Editing a minibinder against a fish C-type lectin domain

The starting design is a helical minibinder of 64 residues, modelled against a C-type lectin domain-containing protein from Perciformes. Structures and outcomes alike come from computer prediction, not from an assay.

Target: MESGLHFMVVLCLTSGLWTGANVNEYGKCCPPGWTLFYQNCYMFHYGEMSWADAEHFCTIIGGHLASLPTIEEYKLLRGGLQLVTGSNKNCWVGGYYAAKDGVWLWSDGSKFDFTGWGKGEPNNEATGNCMEINYKGQDYVNDTNCDQKKSFLCSKHL

Starting binder: SDEEMNRFILNALENAKKEGDPEMIRRVVRKFNDPEARAEYERQFGPGRGDQLRRFLRERYPDQ

Predicted complex (target, then binder):
Amino acid sequence: MESGLHFMVVLCLTSGLWTGANVNEYGKCCPPGWTLFYQNCYMFHYGEMSWADAEHFCTIIGGHLASLPTIEEYKLLRGGLQLVTGSNKNCWVGGYYAAKDGVWLWSDGSKFDFTGWGKGEPNNEATGNCMEINYKGQDYVNDTNCDQKKSFLCSKHL
Amino acid sequence: SDEEMNRFILNALENAKKEGDPEMIRRVVRKFNDPEARAEYERQFGPGRGDQLRRFLRERYPDQ
């Protein structure tokens, strides 16, 4: 649907008149339902899934579970998520390790250089292979069991 | 920016409604009627942001 891409651009420009915030420095914008922070579009999904099912869902809609490029972006996203979900509702993001314990990767393939772990995290306990945010309502990230069902955050790079 | 965060929150609330929890909208809108909740948000995001978000949500969800 070539027309769908042009329609998305028109909607973005209309939204840009309202705020300007949904357009990046190259004139690109996020699709409806996604929000631009810096160079990435983000979408929160309330319905709960395992980490793997959540990653699959994000790929179906054109993204991945969100990487956290900077502490500033993490804090913005956590603040918004904490408001919507409350302090006791954790949320999947794209950090995981599968091939070697303690070697973290982002599911979107970007470089994992995140340093915003909570004190003593990651603890690399045998069952904690997947990354969550808003852990215990705190402003830090945690590793946990990938089979748990949680709400999640998708992202895509513009 | 304030507009990006407002949009993120709006999109998240609409997704919660779509995913079977329309009461989340009411909970968040009503939460921001509480000055203490606005003050907590303002400590993180700056002065005036709580009132701005409250007005934004009430404009979008006036019957909550």

The binder's first helix makes most of the contacts. Its Phe8 sits among target Thr35, Phe37, Phe44, Leu77, Gly80, Leu81 and Leu153, while its far end and the following loop meet target Tyr46. The second and third helices lean on the target helix bearing Leu76, Leu83 and Val84. Each mutant is compared with the parent, meaning the best design so far.

1. What does p.Gln44Tyr do in the third helix, where the glutamine only grazes target Arg78 and Gly79? Predicted affinity is far lower, and the mutant cannot be placed reliably. A rigid ring may not fit beside the target helix, though the light original contact explains little.

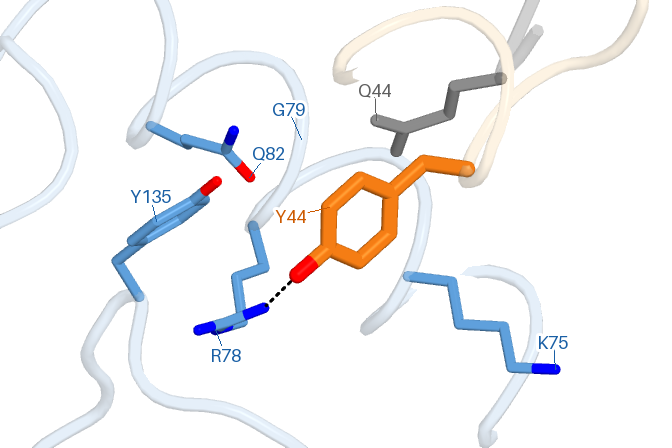
The site of p.Gln44Tyr near target Arg78 and Gly79, with the old side chain gray, the new one orange and target residues blue. Dashes in these pictures mark polar contacts in a single prediction; the discussion ignores those that don't recur across predictions.

2. Binder Ala16 rests against target Tyr46; how does p.Ala16Leu fare? It gives much lower predicted affinity and no dependable binding arrangement. The helix probably lies so close to the tyrosine that a methyl group fits where leucine cannot.

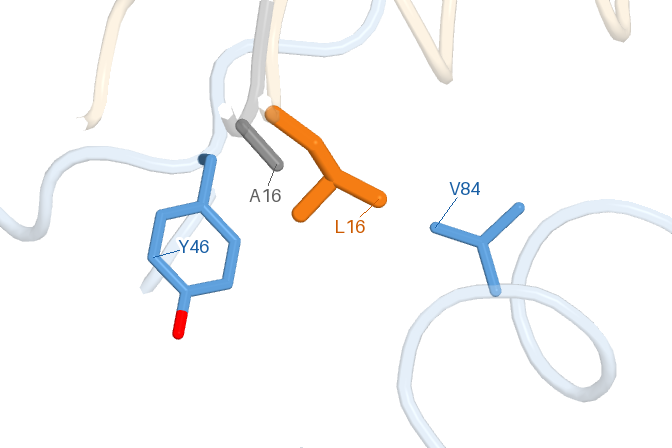
The p.Ala16Leu mutant laid onto the parent's pose, beside target Tyr46 and Val84.

3. What follows from p.Glu4Gln + p.Arg7Gly, given that binder Glu4 touches target Phe37, while Arg7 hydrogen-bonds to target Thr19 and contacts Thr35? Predicted affinity is essentially unchanged, so the parent stays. Gln4 keeps the Phe37 contact and bonds to the target's Leu36 backbone, while Gly7 scarcely reaches either threonine. The arginine may be dispensable, or the edits may offset each other.

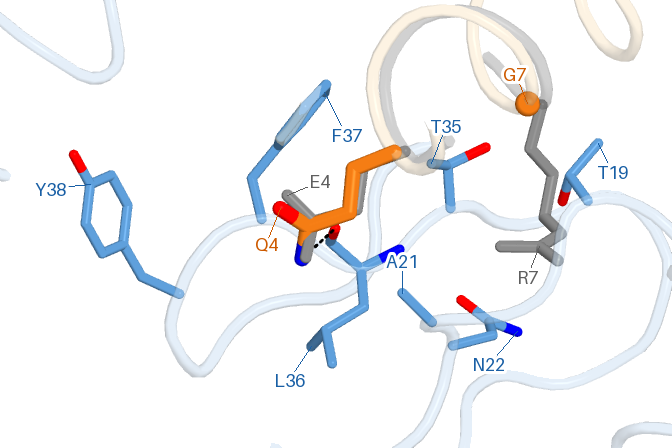
The sites of p.Glu4Gln + p.Arg7Gly, with target Thr19, Thr35, Leu36 and Phe37.

4. Binder Asn11 touches target Gly33 and hydrogen-bonds to Thr35, and binder Val28 brushes target Leu83 and Val84. What comes of p.Asn11Tyr + p.Val28Trp? Predicted affinity falls sharply, and the placement becomes uncertain. Either large ring could crowd the interface, and the pair does not show which matters.

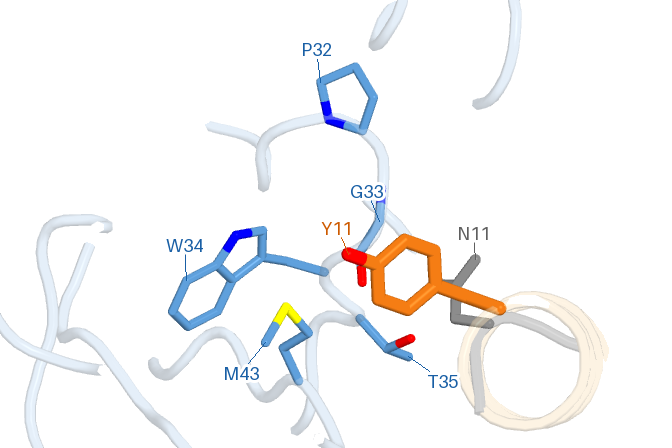
The p.Asn11Tyr edit laid onto the parent's pose, near target Gly33 and Thr35.

5. How does p.Ile9Val + p.Leu13Phe behave, when binder Ile9 lies against target Leu83 and Val84, and Leu13 just reaches Val84? The mutant has far lower predicted affinity and no trustworthy pose. Valine may leave a gap in this hydrophobic contact, or phenylalanine may disturb the fit beside it.

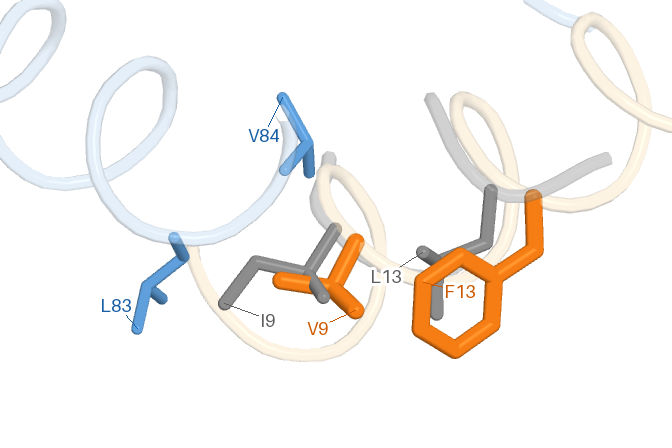
The sites of p.Ile9Val + p.Leu13Phe, with target Leu83 and Val84.

6. Binder Met24 spans target Tyr46 and Val84, and binder Phe45 covers target Leu76 and Gly79. What is the effect of p.Met24Tyr + p.Phe45His? Predicted affinity is lower. Tyr24 keeps both neighbours and bonds to the Val84 backbone, but the binder's His45 loses Leu76, and its Asn15 lets go of target His45 and Tyr46. New hydrogen bonds, including some from binder Glu19 and Arg27, apparently fail to make up for these losses.

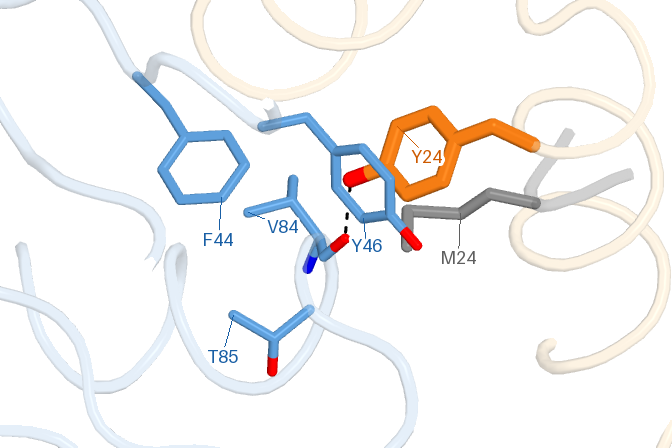
The site of p.Met24Tyr, with target Tyr46 and Val84.

7. What about p.Asn11Asp + p.Ala16Tyr, which replaces the binder's contacts with target Gly33 and Thr35 at one site and Tyr46 at the other? Much lower affinity is predicted, with no reliable placement. As with leucine, bulk at position 16 is a plausible cause, though the new charge at 11 may contribute.

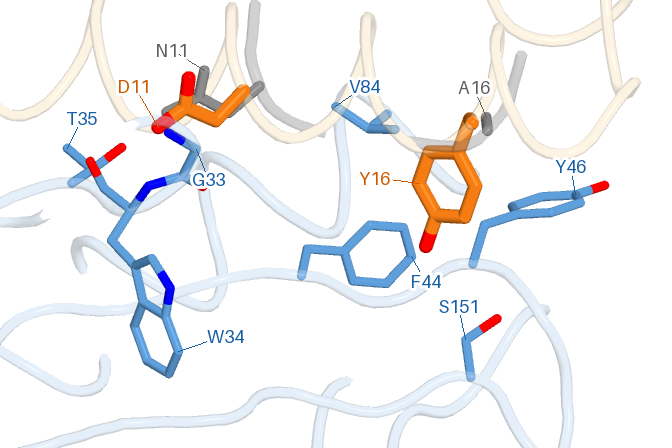
The p.Asn11Asp + p.Ala16Tyr mutant laid onto the parent's pose, with target Gly33, Thr35 and Tyr46.

8. Binder Glu4 lies against target Phe37; what does p.Glu4Ala do? Predicted affinity is higher, and this mutant becomes the parent. Ala4 retains the contact, binder Met5 gains target Phe37 and Leu83, and binder Arg27 bonds to the target's Val84 backbone, although Phe8 loses two leucine contacts. A small, helix-favoring side chain probably suits the aromatic surface better than a carboxylate.

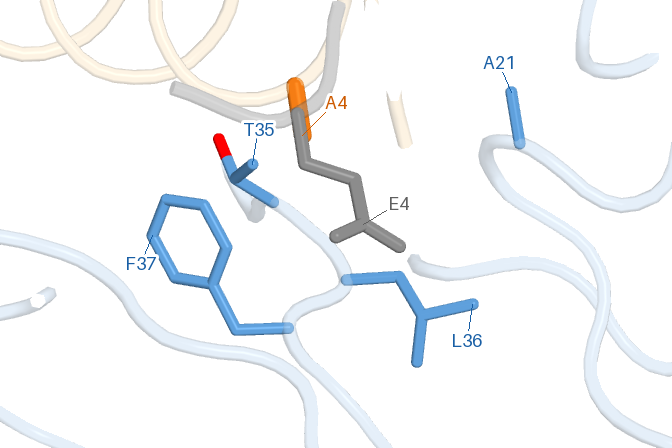
The site of p.Glu4Ala, beside target Phe37.

9. In this parent, binder Arg27 hydrogen-bonds to the backbone of target Leu83 and Val84 and touches Thr85. How does p.Arg27Val compare? It lowers predicted affinity. Valine only skims target Gly86, and binder Asn15 also loses its hold. Arginine likely helps by reaching the exposed carbonyls at the end of the target helix, which a short nonpolar side chain cannot do.

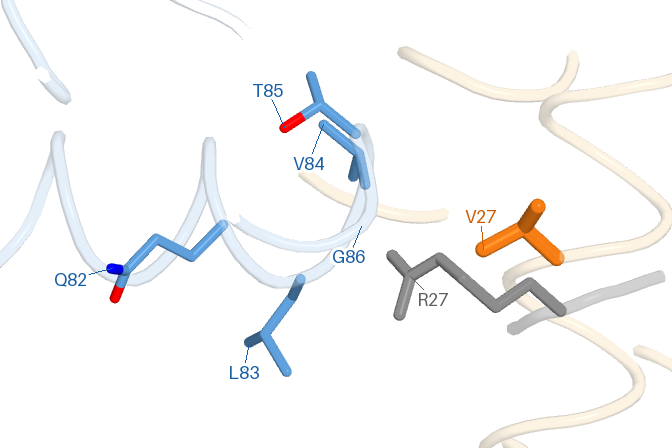
The site of p.Arg27Val, with target Leu83, Val84, Thr85 and Gly86.

10. Binder Glu19 lies along target Tyr46 and Gly47, and binder Val28 now contacts target Val84. What results from p.Glu19Asp + p.Val28Ile? Predicted affinity is far lower. Asp19 trades its packing for a bond to the Gly47 backbone, and Ile28 stays on Val84. Binder Phe8 and Asn15 lose their bonds to target Thr35 and Tyr46, despite new contacts elsewhere. These conservative edits may together unseat the first helix.

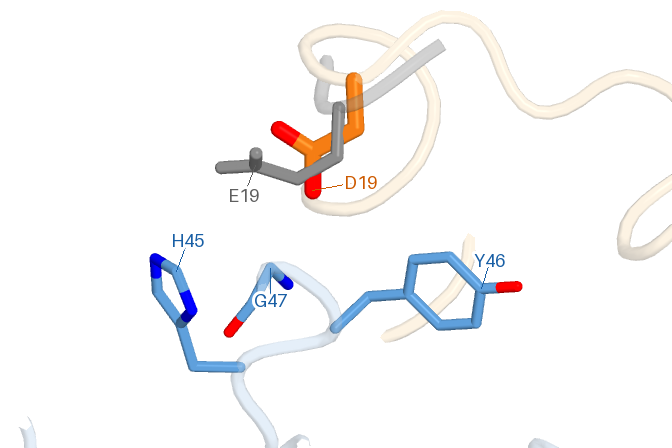
The site of p.Glu19Asp, with target His45, Tyr46 and Gly47.

11. What happens with p.Asn15Ser + p.Phe56Gln, where binder Asn15 touches target His45 and bonds to the Tyr46 backbone, and Phe56 has no lasting target contact? Predicted affinity rises, and both edits pass into the parent. Ser15 keeps the hydrogen bond without touching His45, while Gln56 stays clear of the target. Serine may make the same bond in less space, but an indirect effect from position 56 is also possible.

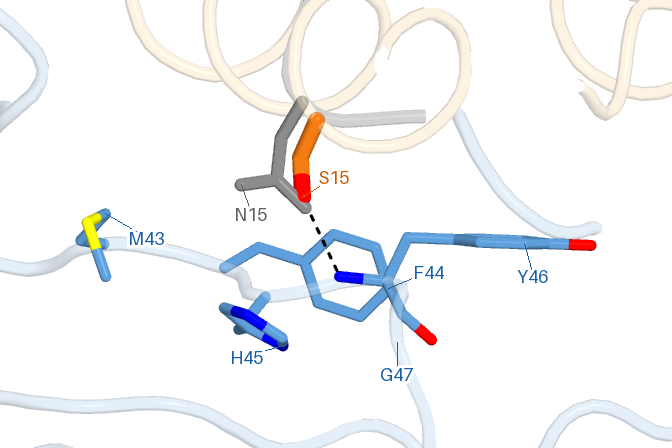
The site of p.Asn15Ser, with target His45 and Tyr46.

12. Binder Ser1 has no consistent target contact, and binder Tyr41 leans on target Leu83. Where does p.Ser1Val + p.Tyr41Asp lead? It leads to much lower predicted affinity. Val1 grazes target Leu76, and Asp41 loses touch with the target. Replacing an aromatic cover for Leu83 with a short, charged group is the likelier cause, though it is not tested alone.

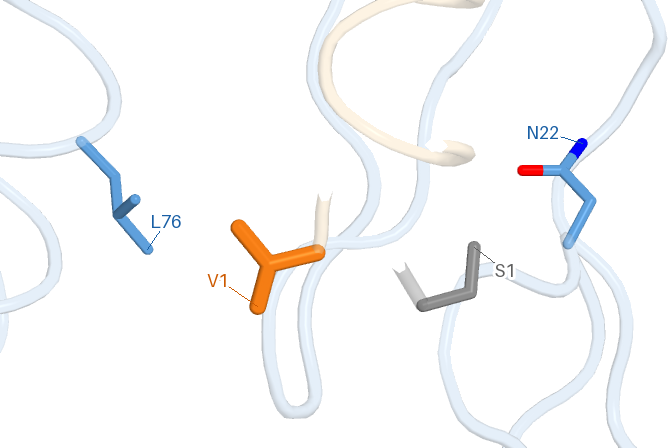
The site of p.Ser1Val, with target Asn22 and Leu76.

13. How does p.Ser15Leu + p.Glu19Gln fare, given binder Ser15's bond to the target's Tyr46 backbone and Glu19's contact with Tyr46 and Gly47? Predicted affinity drops steeply. Leu15 touches target His45 but has no hydroxyl to make the bond. Gln19 exchanges its packing for bonds to target His45 and Gly47, which seem not to compensate.

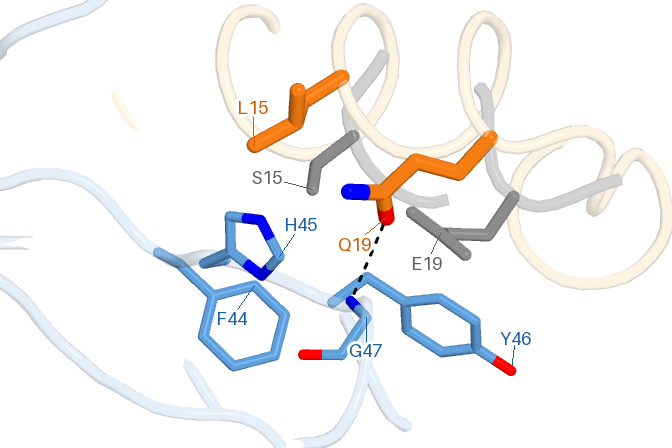
The sites of p.Ser15Leu + p.Glu19Gln, with target His45, Tyr46 and Gly47.

14. And p.Leu13Ile + p.Ser15Leu, which alters the binder's light touch on target Val84 along with that same bond to Tyr46? Predicted affinity is again far lower. The binder shifts, neither new residue holds a target contact, and binder Ala16 and Glu19 leave Tyr46. Both Leu15 mutants fare badly, suggesting that this position prefers a small polar group, though each carries another edit.

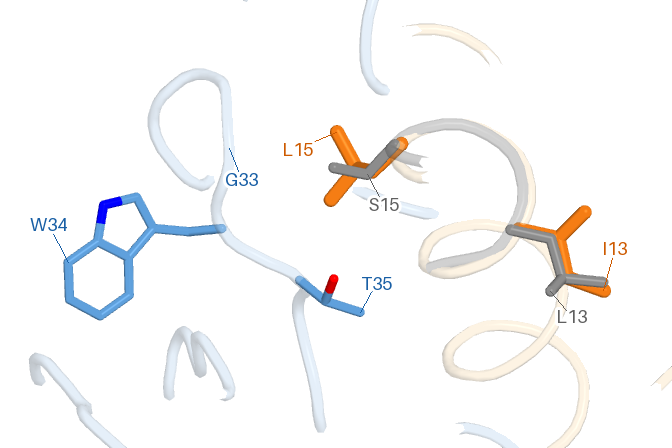
The sites of p.Leu13Ile + p.Ser15Leu, with the old binder laid onto the new pose, near target Gly33, Trp34 and Thr35.

15. Binder Met24 contacts target Tyr46, Val84 and Thr85, while binder Glu42 makes no regular target contact. What does p.Met24Pro + p.Glu42Asp bring? Higher predicted affinity makes this mutant the parent. Pro24 keeps Tyr46 and Val84, and Asp42 remains off the interface. Binder Phe8 regains target Leu77 and Leu81, and binder Phe45 regains Leu76. Proline, often tolerated near a helix's start, may allow closer seating, but its share cannot be separated from the aspartate's.

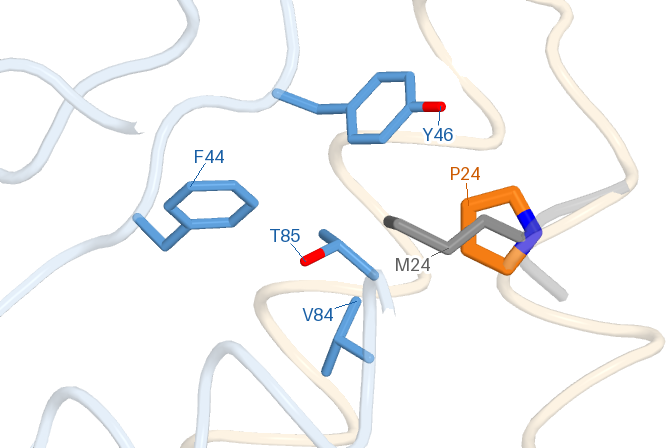
The site of p.Met24Pro, with target Tyr46, Val84 and Thr85.

16. What is the effect of p.Phe8Leu + p.Glu19Met, when binder Phe8 fills the target's hydrophobic pocket and bonds to the Thr35 backbone, and Glu19 lies along target Tyr46 and Gly47? Predicted affinity stays about level, and the parent is kept. Leu8 touches only Thr35, while Met19 preserves both contacts. New packing by binder Ile9, Leu13 and Phe32 may compensate, but the contacts do not fully explain why losing the ring costs so little.

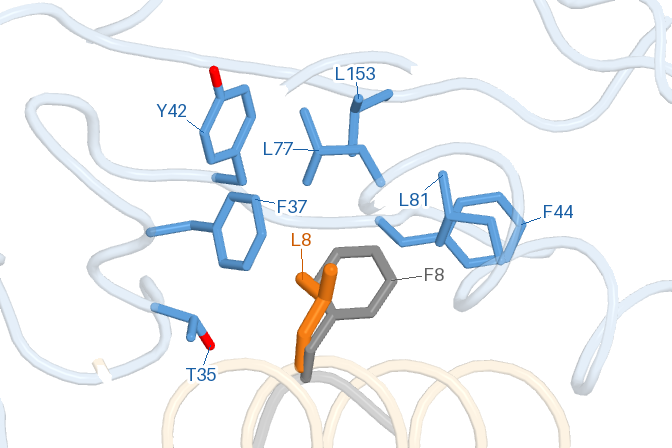
The site of p.Phe8Leu, with target Thr35, Phe37, Phe44, Leu77, Leu81 and Leu153.

The best design overall is mutant 15, carrying p.Glu4Ala + p.Asn15Ser + p.Met24Pro + p.Glu42Asp + p.Phe56Gln. Its predicted affinity is far higher than the starting design's, and its interface is modelled with confidence.

Final binder: SDEAMNRFILNALESAKKEGDPEPIRRVVRKFNDPEARAEYDRQFGPGRGDQLRRQLRERYPDQ

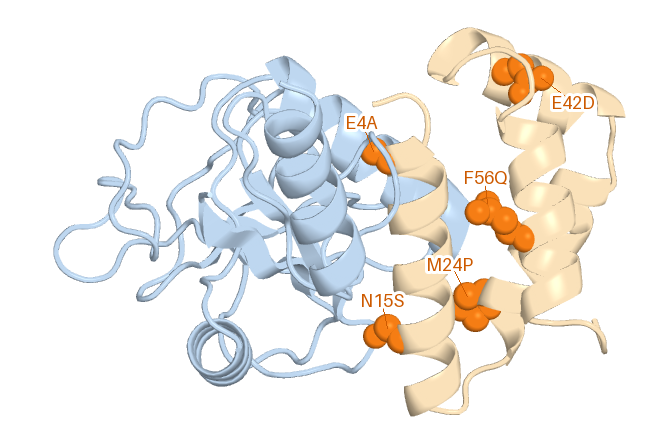
The final complex, with the target pale blue, the binder pale orange and side chains that differ from the start as orange spheres.

The predictions favor a binder that covers this target's hydrophobic face with well-fitted side chains. Binder Phe8 occupies the pocket around target Phe37 and Phe44, although leucine is tolerated alongside Met19. Binder Met5, Ile9, Tyr41 and Phe45 supply nonpolar cover for the target helix from Leu76 to Val84. Alanine is favored at binder position 4 against target Phe37, and at 16 against Tyr46. Around that tyrosine, the best design also has a small hydrogen-bonding serine at 15, a side chain long enough to lie along it at 19, and a compact proline at 24. Arginine at 27 provides a long donor for the backbone at the end of the target helix.

The clearest things to avoid, each tested alone, are bulk at binder position 16, tyrosine at 44 and valine in place of Arg27. Paired edits also argue, less directly, against leucine at 15, aspartate at 41 and larger residues at 28. Extra hydrogen bonds are no guarantee of higher predicted affinity when they come at the cost of existing packing.